# Side-chain changes in a minibinder against a TetR family regulator

The target was a TetR family transcriptional regulator from Bacillota.

Target sequence: MGRPYTEEERAELKLRIKETASKMFMHQGFKDFRIQELTKQVGISLGGFYTFYKDKEALYEEILRDEKNRIRKKIIMIIKEENQTPKDFFTDLANVLIDKTNTNKFYTNEYSSLLETLVWNDDPVTAEDNLHFIQQIRKVWINKGITISASDEELASAVATLAILCTNKDKIGAGFQSWYQVIEKMLLEHL

Starting minibinder sequence: MSPEEIRERFRRMLESDPEYREAKRKSRSPFELINRILKVALRLAEENGEGSFDDALAAFAGEFE

Structure prediction before any mutation:
Amino acid sequence: MGRPYTEEERAELKLRIKETASKMFMHQGFKDFRIQELTKQVGISLGGFYTFYKDKEALYEEILRDEKNRIRKKIIMIIKEENQTPKDFFTDLANVLIDKTNTNKFYTNEYSSLLETLVWNDDPVTAEDNLHFIQQIRKVWINKGITISASDEELASAVATLAILCTNKDKIGAGFQSWYQVIEKMLLEHL
Amino acid sequence: MSPEEIRERFRRMLESDPEYREAKRKSRSPFELINRILKVALRLAEENGEGSFDDALAAFAGEFE
């Protein structure tokens, strides 16, 4: 048995686990994902994996959370660097969400309850996190001289509604565009 | 099921949904209502097939007139 990992070695190993698992989820989906296959590819023991994650659900949840945060970071940077209207913001958000769900098994409805929990969830910690994201967006708009009458809670609900709509596009089917138009109209009326 | 029967089922599902009733009672913004309406419409579509969203949309439009 070797020495314990340094903090740097542990952080690097965690990144390799997540990167490899993300590819496996993307190609195989959650159901067919095997921890032992992951550990072989990363070069760790099964016990080594469990020092990082309780189970494959915990790993999947963290990868979903990381992807949510990456999307949010991208949106903040786009808003900062471009003269976007609030309409442009919602259009870009919808397109990003649709892109991720149409081309990636990772975002399928195979575990819809888990994905739903991460997207719009009811627990206070995530509700606070969502409000912080909305506050960051509003601050960027204020710095550009754009003000919106909608409250932070109203904007958070709007984002959550778009996320649910876009991540369920295949289930909604032919009706998706009609729902999107109704929701878009309502959003524009409240900005 | 006929389109009218689907729309009536959708209305009943909405009216019996505790979170929809709470959101409607608070009346702060349509976003909270839309969120709940969409969830119920998704449940209806699972039960009755794809065409149920068009019928839910029609019922939804009437709800806000």

All structures and effects on binding described here were computed, so they are plausible estimates rather than measurements.

## Leu38Trp

Leu38, in the binder's third helix, lay against the target's Ile164, Leu165 and Trp179. Replacing it with tryptophan weakened the modelled interaction. The variant could not be placed reliably on the target, perhaps because the broad, rigid indole did not fit the hydrophobic space that leucine had occupied.

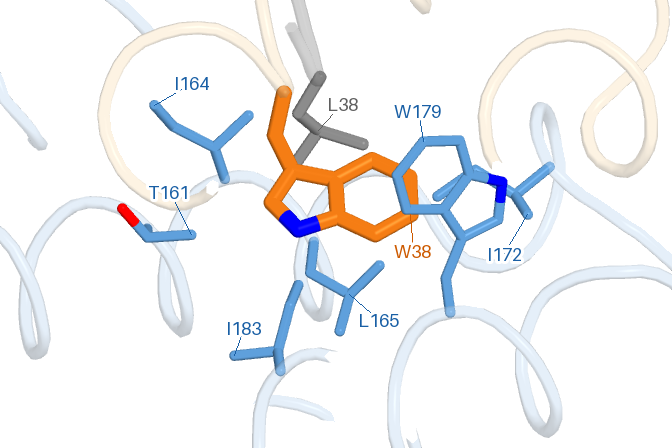
Leu38Trp is laid onto the earlier pose, with the old side chain in gray, the new one in orange, and target residues, including Ile164, Leu165 and Trp179, in blue. Throughout, dashed lines are the polar contacts of just the one model drawn; some don't hold up in repeat predictions, and the text doesn't count them.

## Leu57Val

In the binder's fourth helix, valine replaced Leu57, which touched the target's Ser178, Trp179 and Val182. The change was predicted to be tolerated, without gain, and the starting sequence remained the working design. Val57 reached only Trp179, while binder Asn35 lost contact with target Trp120 and binder Phe60 with Val182. These contacts appeared dispensable.

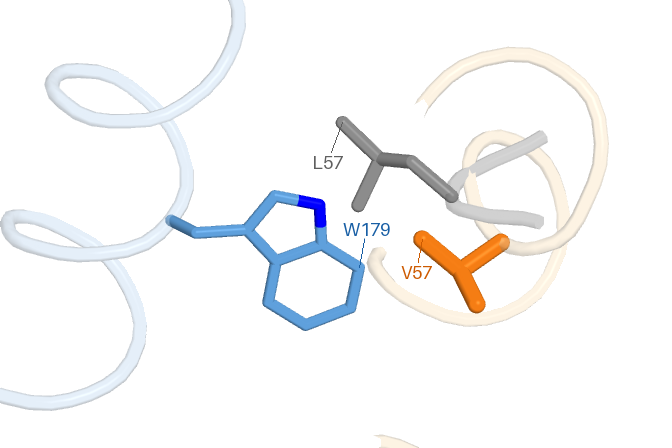
Leu57Val is shown beside target Trp179, with the old binder laid onto the new pose.

## Leu42His

Binder Leu42, which rested on target Asn168 from the third helix, became histidine. This variant underperformed the working design in silico. No dependable bound arrangement emerged, so the cause was uncertain, but a flat, polar ring may have suited the site less well than an aliphatic chain.

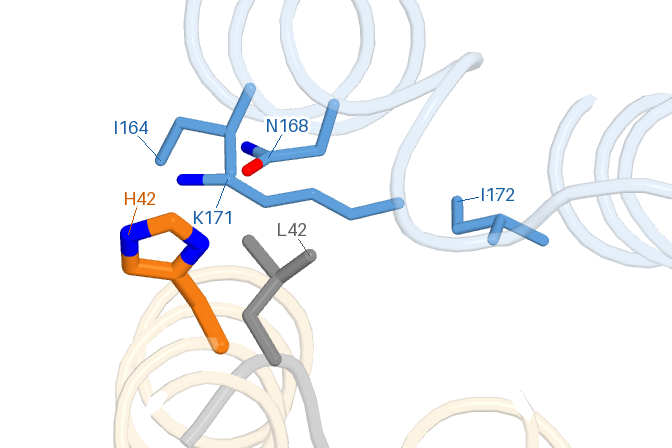
Leu42His is shown among target Ile164, Asn168, Lys171 and Ile172.

## Leu38Tyr

Tyrosine was next tried in place of binder Leu38, the neighbor of target Ile164, Leu165 and Trp179. The change was predicted to be damaging, and it left the binder's position uncertain. As with tryptophan, a bulky ring probably fitted poorly, and burying a hydroxyl group could have added to the cost.

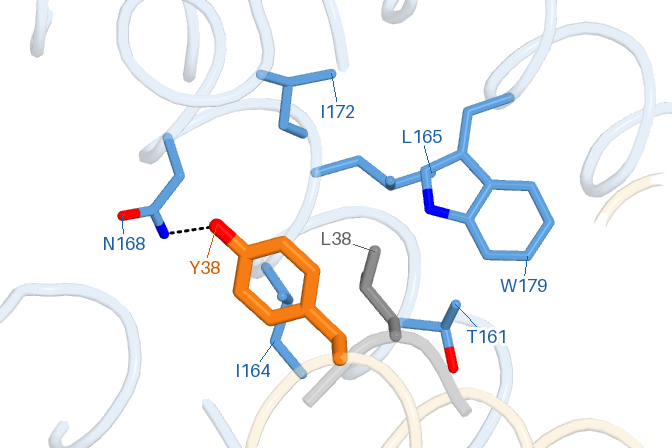
Leu38Tyr appears with target residues including Ile164, Leu165, Asn168 and Trp179.

## Ile34Arg

Ile34, a helical turn before Leu38 in the binder, contacted target Ile183 and Met186. With arginine there, the modelled interaction got weaker and no reliable complex was obtained. A likely explanation was the cost of stripping water from a charged group between nonpolar side chains.

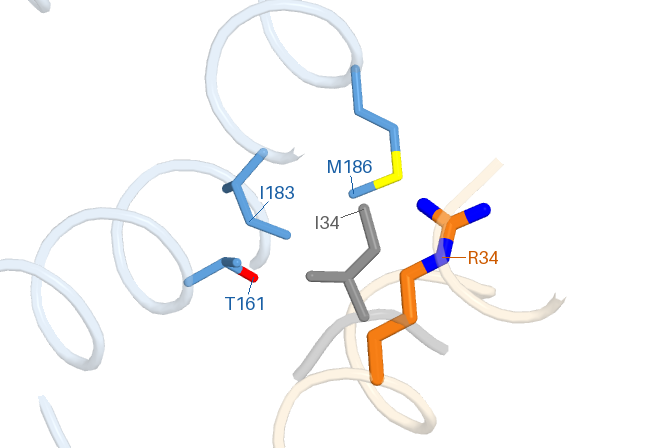
Ile34Arg is drawn with target Thr161, Ile183 and Met186.

## Phe64Val

Near the binder's C terminus, Phe64 of the fourth helix leaned on target Met186. Changing it to valine left the modelled interaction about as strong as before, and the change was not kept. Val64 still met Met186, suggesting that this contact did not require an aromatic ring.

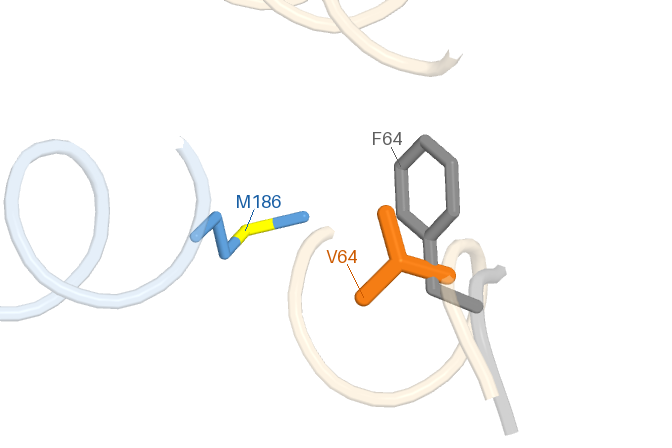
Phe64Val is shown next to target Met186.

## Arg28Lys

Arg28, in a binder loop, had no consistent contact with the target and was exchanged for lysine. The variant matched the working design in silico and was set aside. Lys28 only grazed target Glu154, while binder Asn35 and Phe60 parted from target Trp120 and Val182, respectively. Swapping positive side chains at the periphery presumably mattered little.

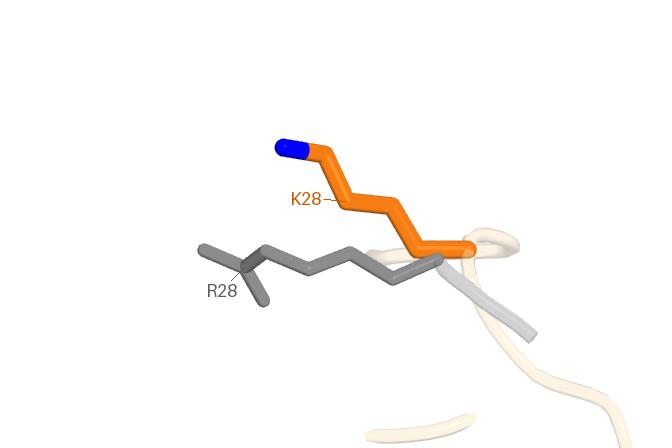
Arg28Lys is shown with no target residue near enough to be drawn.

## Phe31Asp

Aspartate replaced Phe31, which sat early in the binder's third helix against target Glu154, Ala158, Leu187 and His190. The prediction was for a weaker interaction, with no well-defined placement of the binder. The change removed a nonpolar surface and introduced a negative charge near Glu154, and either could have contributed.

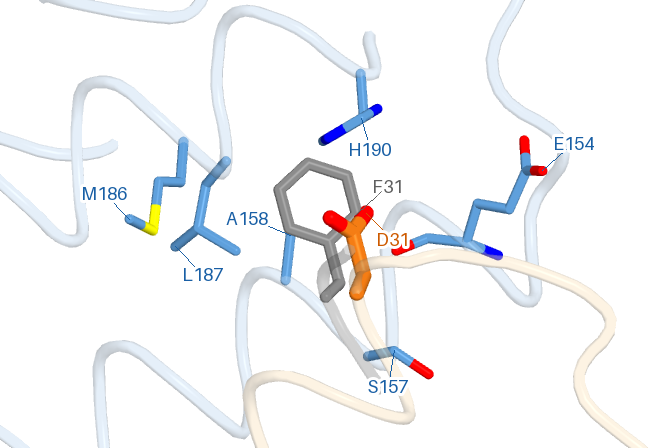
Phe31Asp appears among target residues including Glu154, Ala158, Leu187 and His190.

## Phe64Asp

Aspartate was also substituted for binder Phe64, the partner of target Met186. This change was predicted to be tolerated, although it was not adopted. Asp64 made only glancing contact with the methionine. Since both valine and a short acid could stand in for the ring, the position probably contributed little.

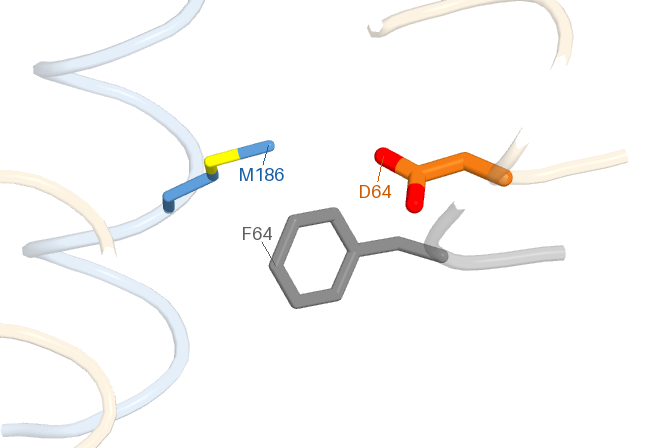
Phe64Asp is drawn beside target Met186.

## Leu42Ile

Binder Leu42, in contact with target Asn168, was changed to its isomer isoleucine. The modelled interaction was essentially unchanged in strength, so leucine stayed.

Ile42 preserved the contact with Asn168. Binder Glu46 settled against target Lys171, and binder Asp54 gained a hydrogen bond to target Trp179, while binder Ile34 and Phe60 lost touch with target Ile183 and Val182, respectively. Taken with the histidine variant, this suggested that aliphatic character mattered more than exact branching.

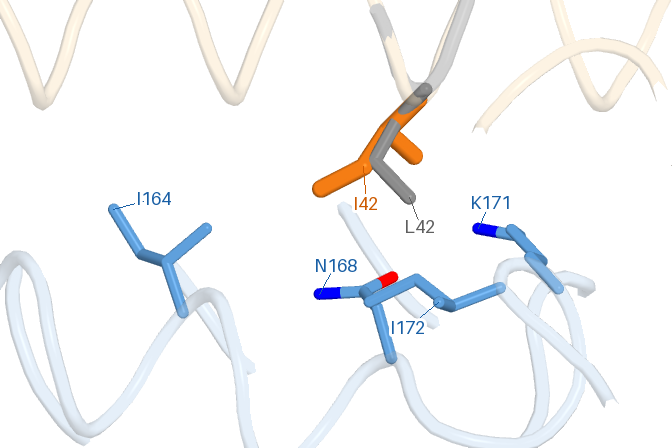
Leu42Ile is shown with target Ile164, Asn168, Lys171 and Ile172.

## Phe31Val

Valine took the place of binder Phe31, whose ring touched target Glu154, Ala158, Leu187 and His190. The variant outperformed the starting sequence in silico and became the working design.

Val31 retained the contacts with Glu154 and His190 but gave up the others. Binder Lys39 moved from target Trp120 to Ile164, binder Asn35 also left Trp120, and binder Ile34 left target Ile183. A smaller side chain that was still nonpolar may have let the helix seat more comfortably, although the contacts alone did not explain the gain.

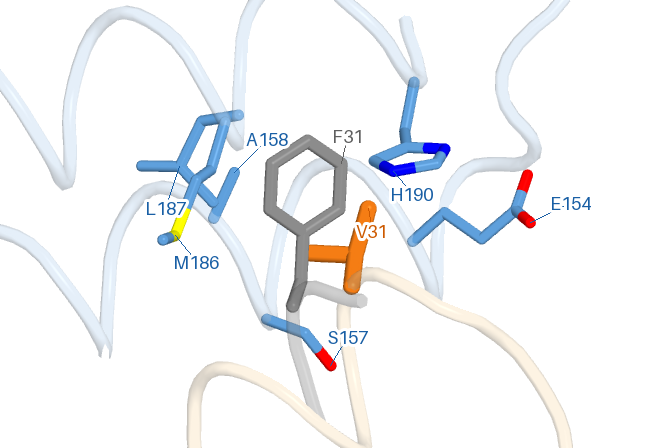
Phe31Val is drawn with target residues including Glu154, Ala158, Leu187 and His190.

## Leu57Tyr

In the new working design, binder Leu57 touched only target Trp179. When it became tyrosine, the modelled interaction weakened. Tyr57 extended across Ser178, Trp179 and Val182 of the target, and binder Leu38 gained a contact with target Ile183. The wider footprint gave no obvious reason for the loss, though the ring may have been harder to accommodate than leucine or valine.

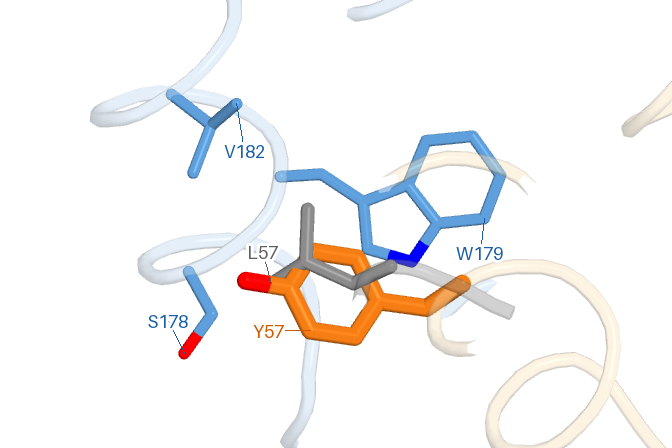
Leu57Tyr appears alongside target Ser178, Trp179 and Val182.

## Ala41Leu

Ala41, in the binder's third helix, made no lasting target contact at this stage and was enlarged to leucine. The change was predicted to be neutral and was not carried forward. Leu41 merely brushed target Trp179, probably burying too little surface to matter.

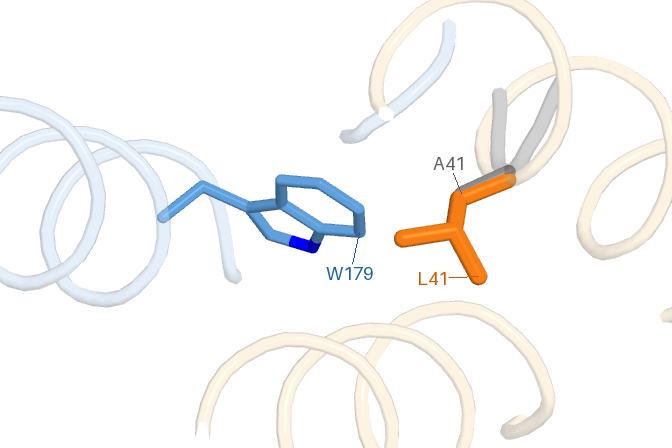
Ala41Leu is shown near target Trp179.

## Val31Glu

Binder Val31, lying against target Glu154 and His190, was replaced by glutamate. In silico, the variant underperformed the working design.

Glu31 touched target Ser157, Ala158 and Leu187, but its negative charge lay close to that of Glu154. Elsewhere, binder Leu38 gained target Ile183, binder Phe53 shifted from target Lys171 to Trp179, and binder Phe60 lost target Ile183 and Met186. Charge repulsion was a plausible cause, consistent with the earlier aspartate variant.

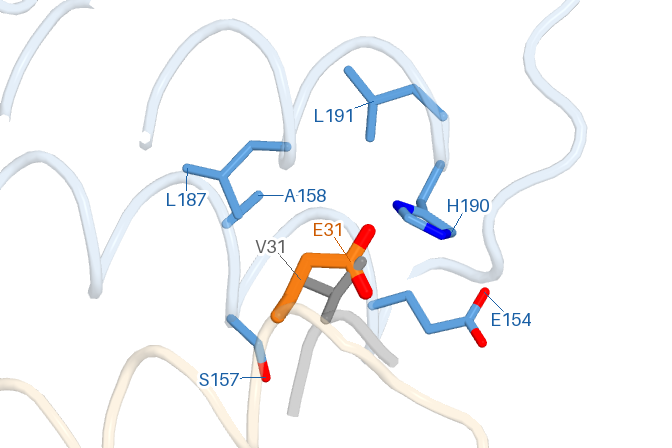
Val31Glu is shown with target residues including Glu154, Ser157, Ala158 and Leu187.

## Ser29Met

Ser29, in the loop leading into the binder's third helix, rested against target Glu154. Methionine at this position was predicted to be damaging.

Met29 exchanged that contact for a backbone hydrogen bond to target His190, and binder Val31 reached target Leu187. The binder's Leu38, Phe53 and Phe60 changed partners just as they had with Val31Glu. The longer side chain may have displaced the binder, and the loss of Phe60's hydrophobic contacts may have outweighed the new bond.

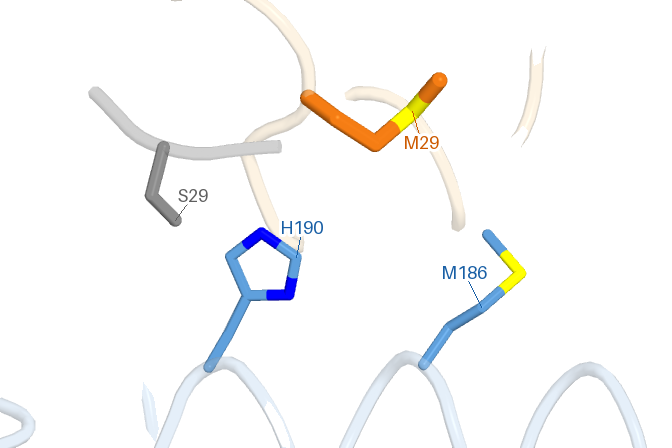
Ser29Met is drawn with target Met186 and His190, with the old binder laid onto the new pose.

## Glu46Arg

Glu46, late in the binder's third helix, lay against target Lys171 and formed a salt bridge with it. Arginine reversed its charge. The modelled interaction became far stronger, and this variant, which also carried Val31, became the working design.

Arg46 formed a salt bridge with a different target residue, Glu116. Binder Leu38 gained contact with target Ile183 and binder Ala61 with target Trp179, while binder Leu42 withdrew from target Asn168 and Ile172. Arginine's length and positive charge probably gave access to a pairing that better suited the binder's overall placement. An existing salt bridge was thus no proof that a position held its most favorable charge.

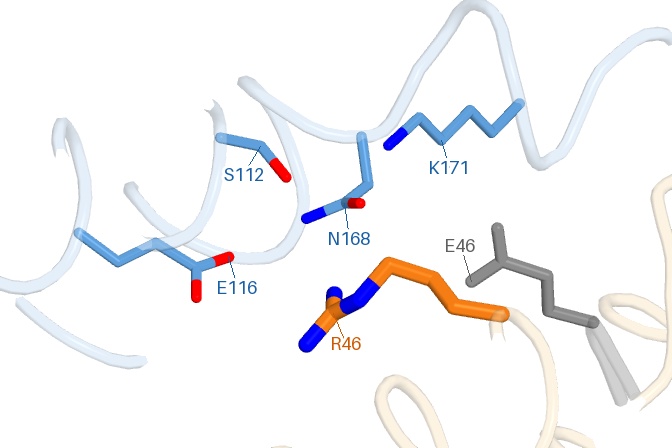
Glu46Arg appears with target Ser112, Glu116, Asn168 and Lys171.

## Val31Glu in the presence of Arg46

Binder Val31 now touched target Ser157, Ala158 and His190, and glutamate was tried again in this setting. The variant underperformed the working design by a wide margin in silico, and its bound orientation could not be established. The Arg46 salt bridge apparently could not compensate for an acid in the neighborhood of target Glu154.

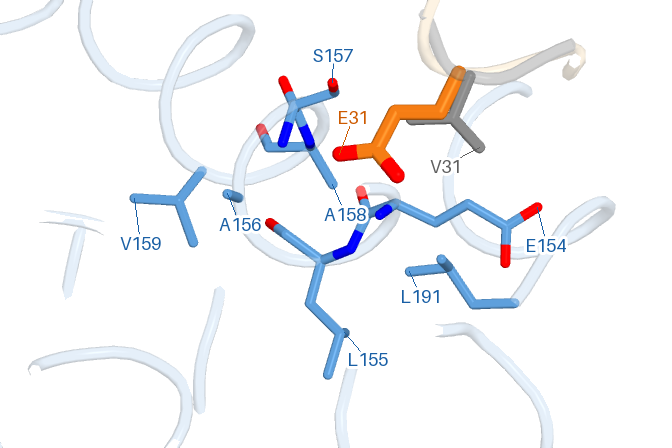
Val31Glu is laid onto the earlier pose, among target residues including Glu154, Ser157 and Ala158.

## Leu38His

Histidine replaced binder Leu38, which by now rested on target Ile183. The change was predicted to be severely damaging and yielded no trustworthy complex. Histidine is smaller than tryptophan or tyrosine, so bulk alone seemed an incomplete explanation at this position. More likely, the site favored leucine's combination of aliphatic shape and nonpolar character.

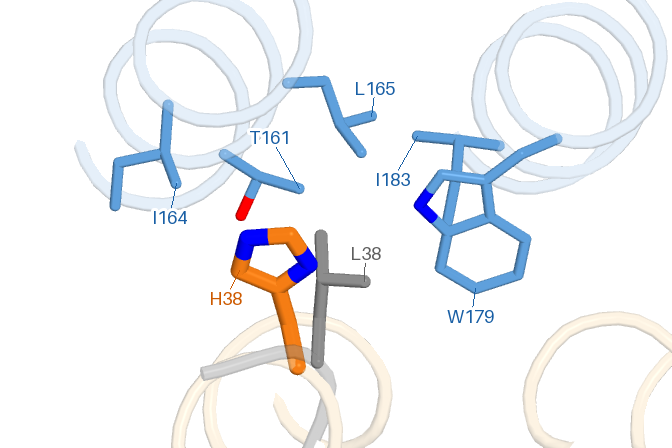
Leu38His is shown with target Thr161, Ile164, Leu165, Trp179 and Ile183.

## Phe31Val with Glu46Arg, and what the target favored

The best design combined Phe31Val and Glu46Arg. It far outperformed the starting sequence in silico, and its interface was predicted with confidence.

Final sequence: MSPEEIRERFRRMLESDPEYREAKRKSRSPVELINRILKVALRLARENGEGSFDDALAAFAGEFE

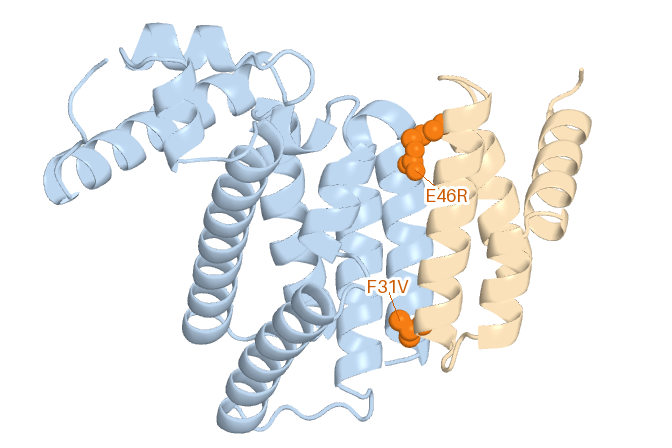
The final complex is shown with the target in pale blue, the binder in pale orange, and the side chains from Phe31Val and Glu46Arg as orange spheres.

The binder's third and fourth helices carried the modelled interface. Along the third, Pro30 and Val31 met target His190, Ile34 lay on target Met186 and Leu187, and Leu38 covered target Ile183. Binder Asn35 added a hydrogen bond to target Thr161. In the fourth helix, Phe53 met target Lys171 and Ile172, and Phe60 met target Ile183 and Met186. Binder Leu57, Ala58 and Ala61 gathered around target Trp179, which also formed a hydrogen bond with binder Asp54. Several of these positions were never varied, so their preferences remained untested.

The predictions favored a binder with a small nonpolar residue at position 31 and an arginine at 46 within reach of target Glu116. They also favored keeping aliphatic side chains at 34, 38, 42 and 57, and serine over methionine at 29. Positions 28, 41 and 64 were indifferent to the changes tried. The choices to avoid, on this computed evidence, were an acid at 31 near target Glu154, arginine in the hydrophobic site at 34, and aromatic or polar rings in place of the leucines at 38, 42 and 57.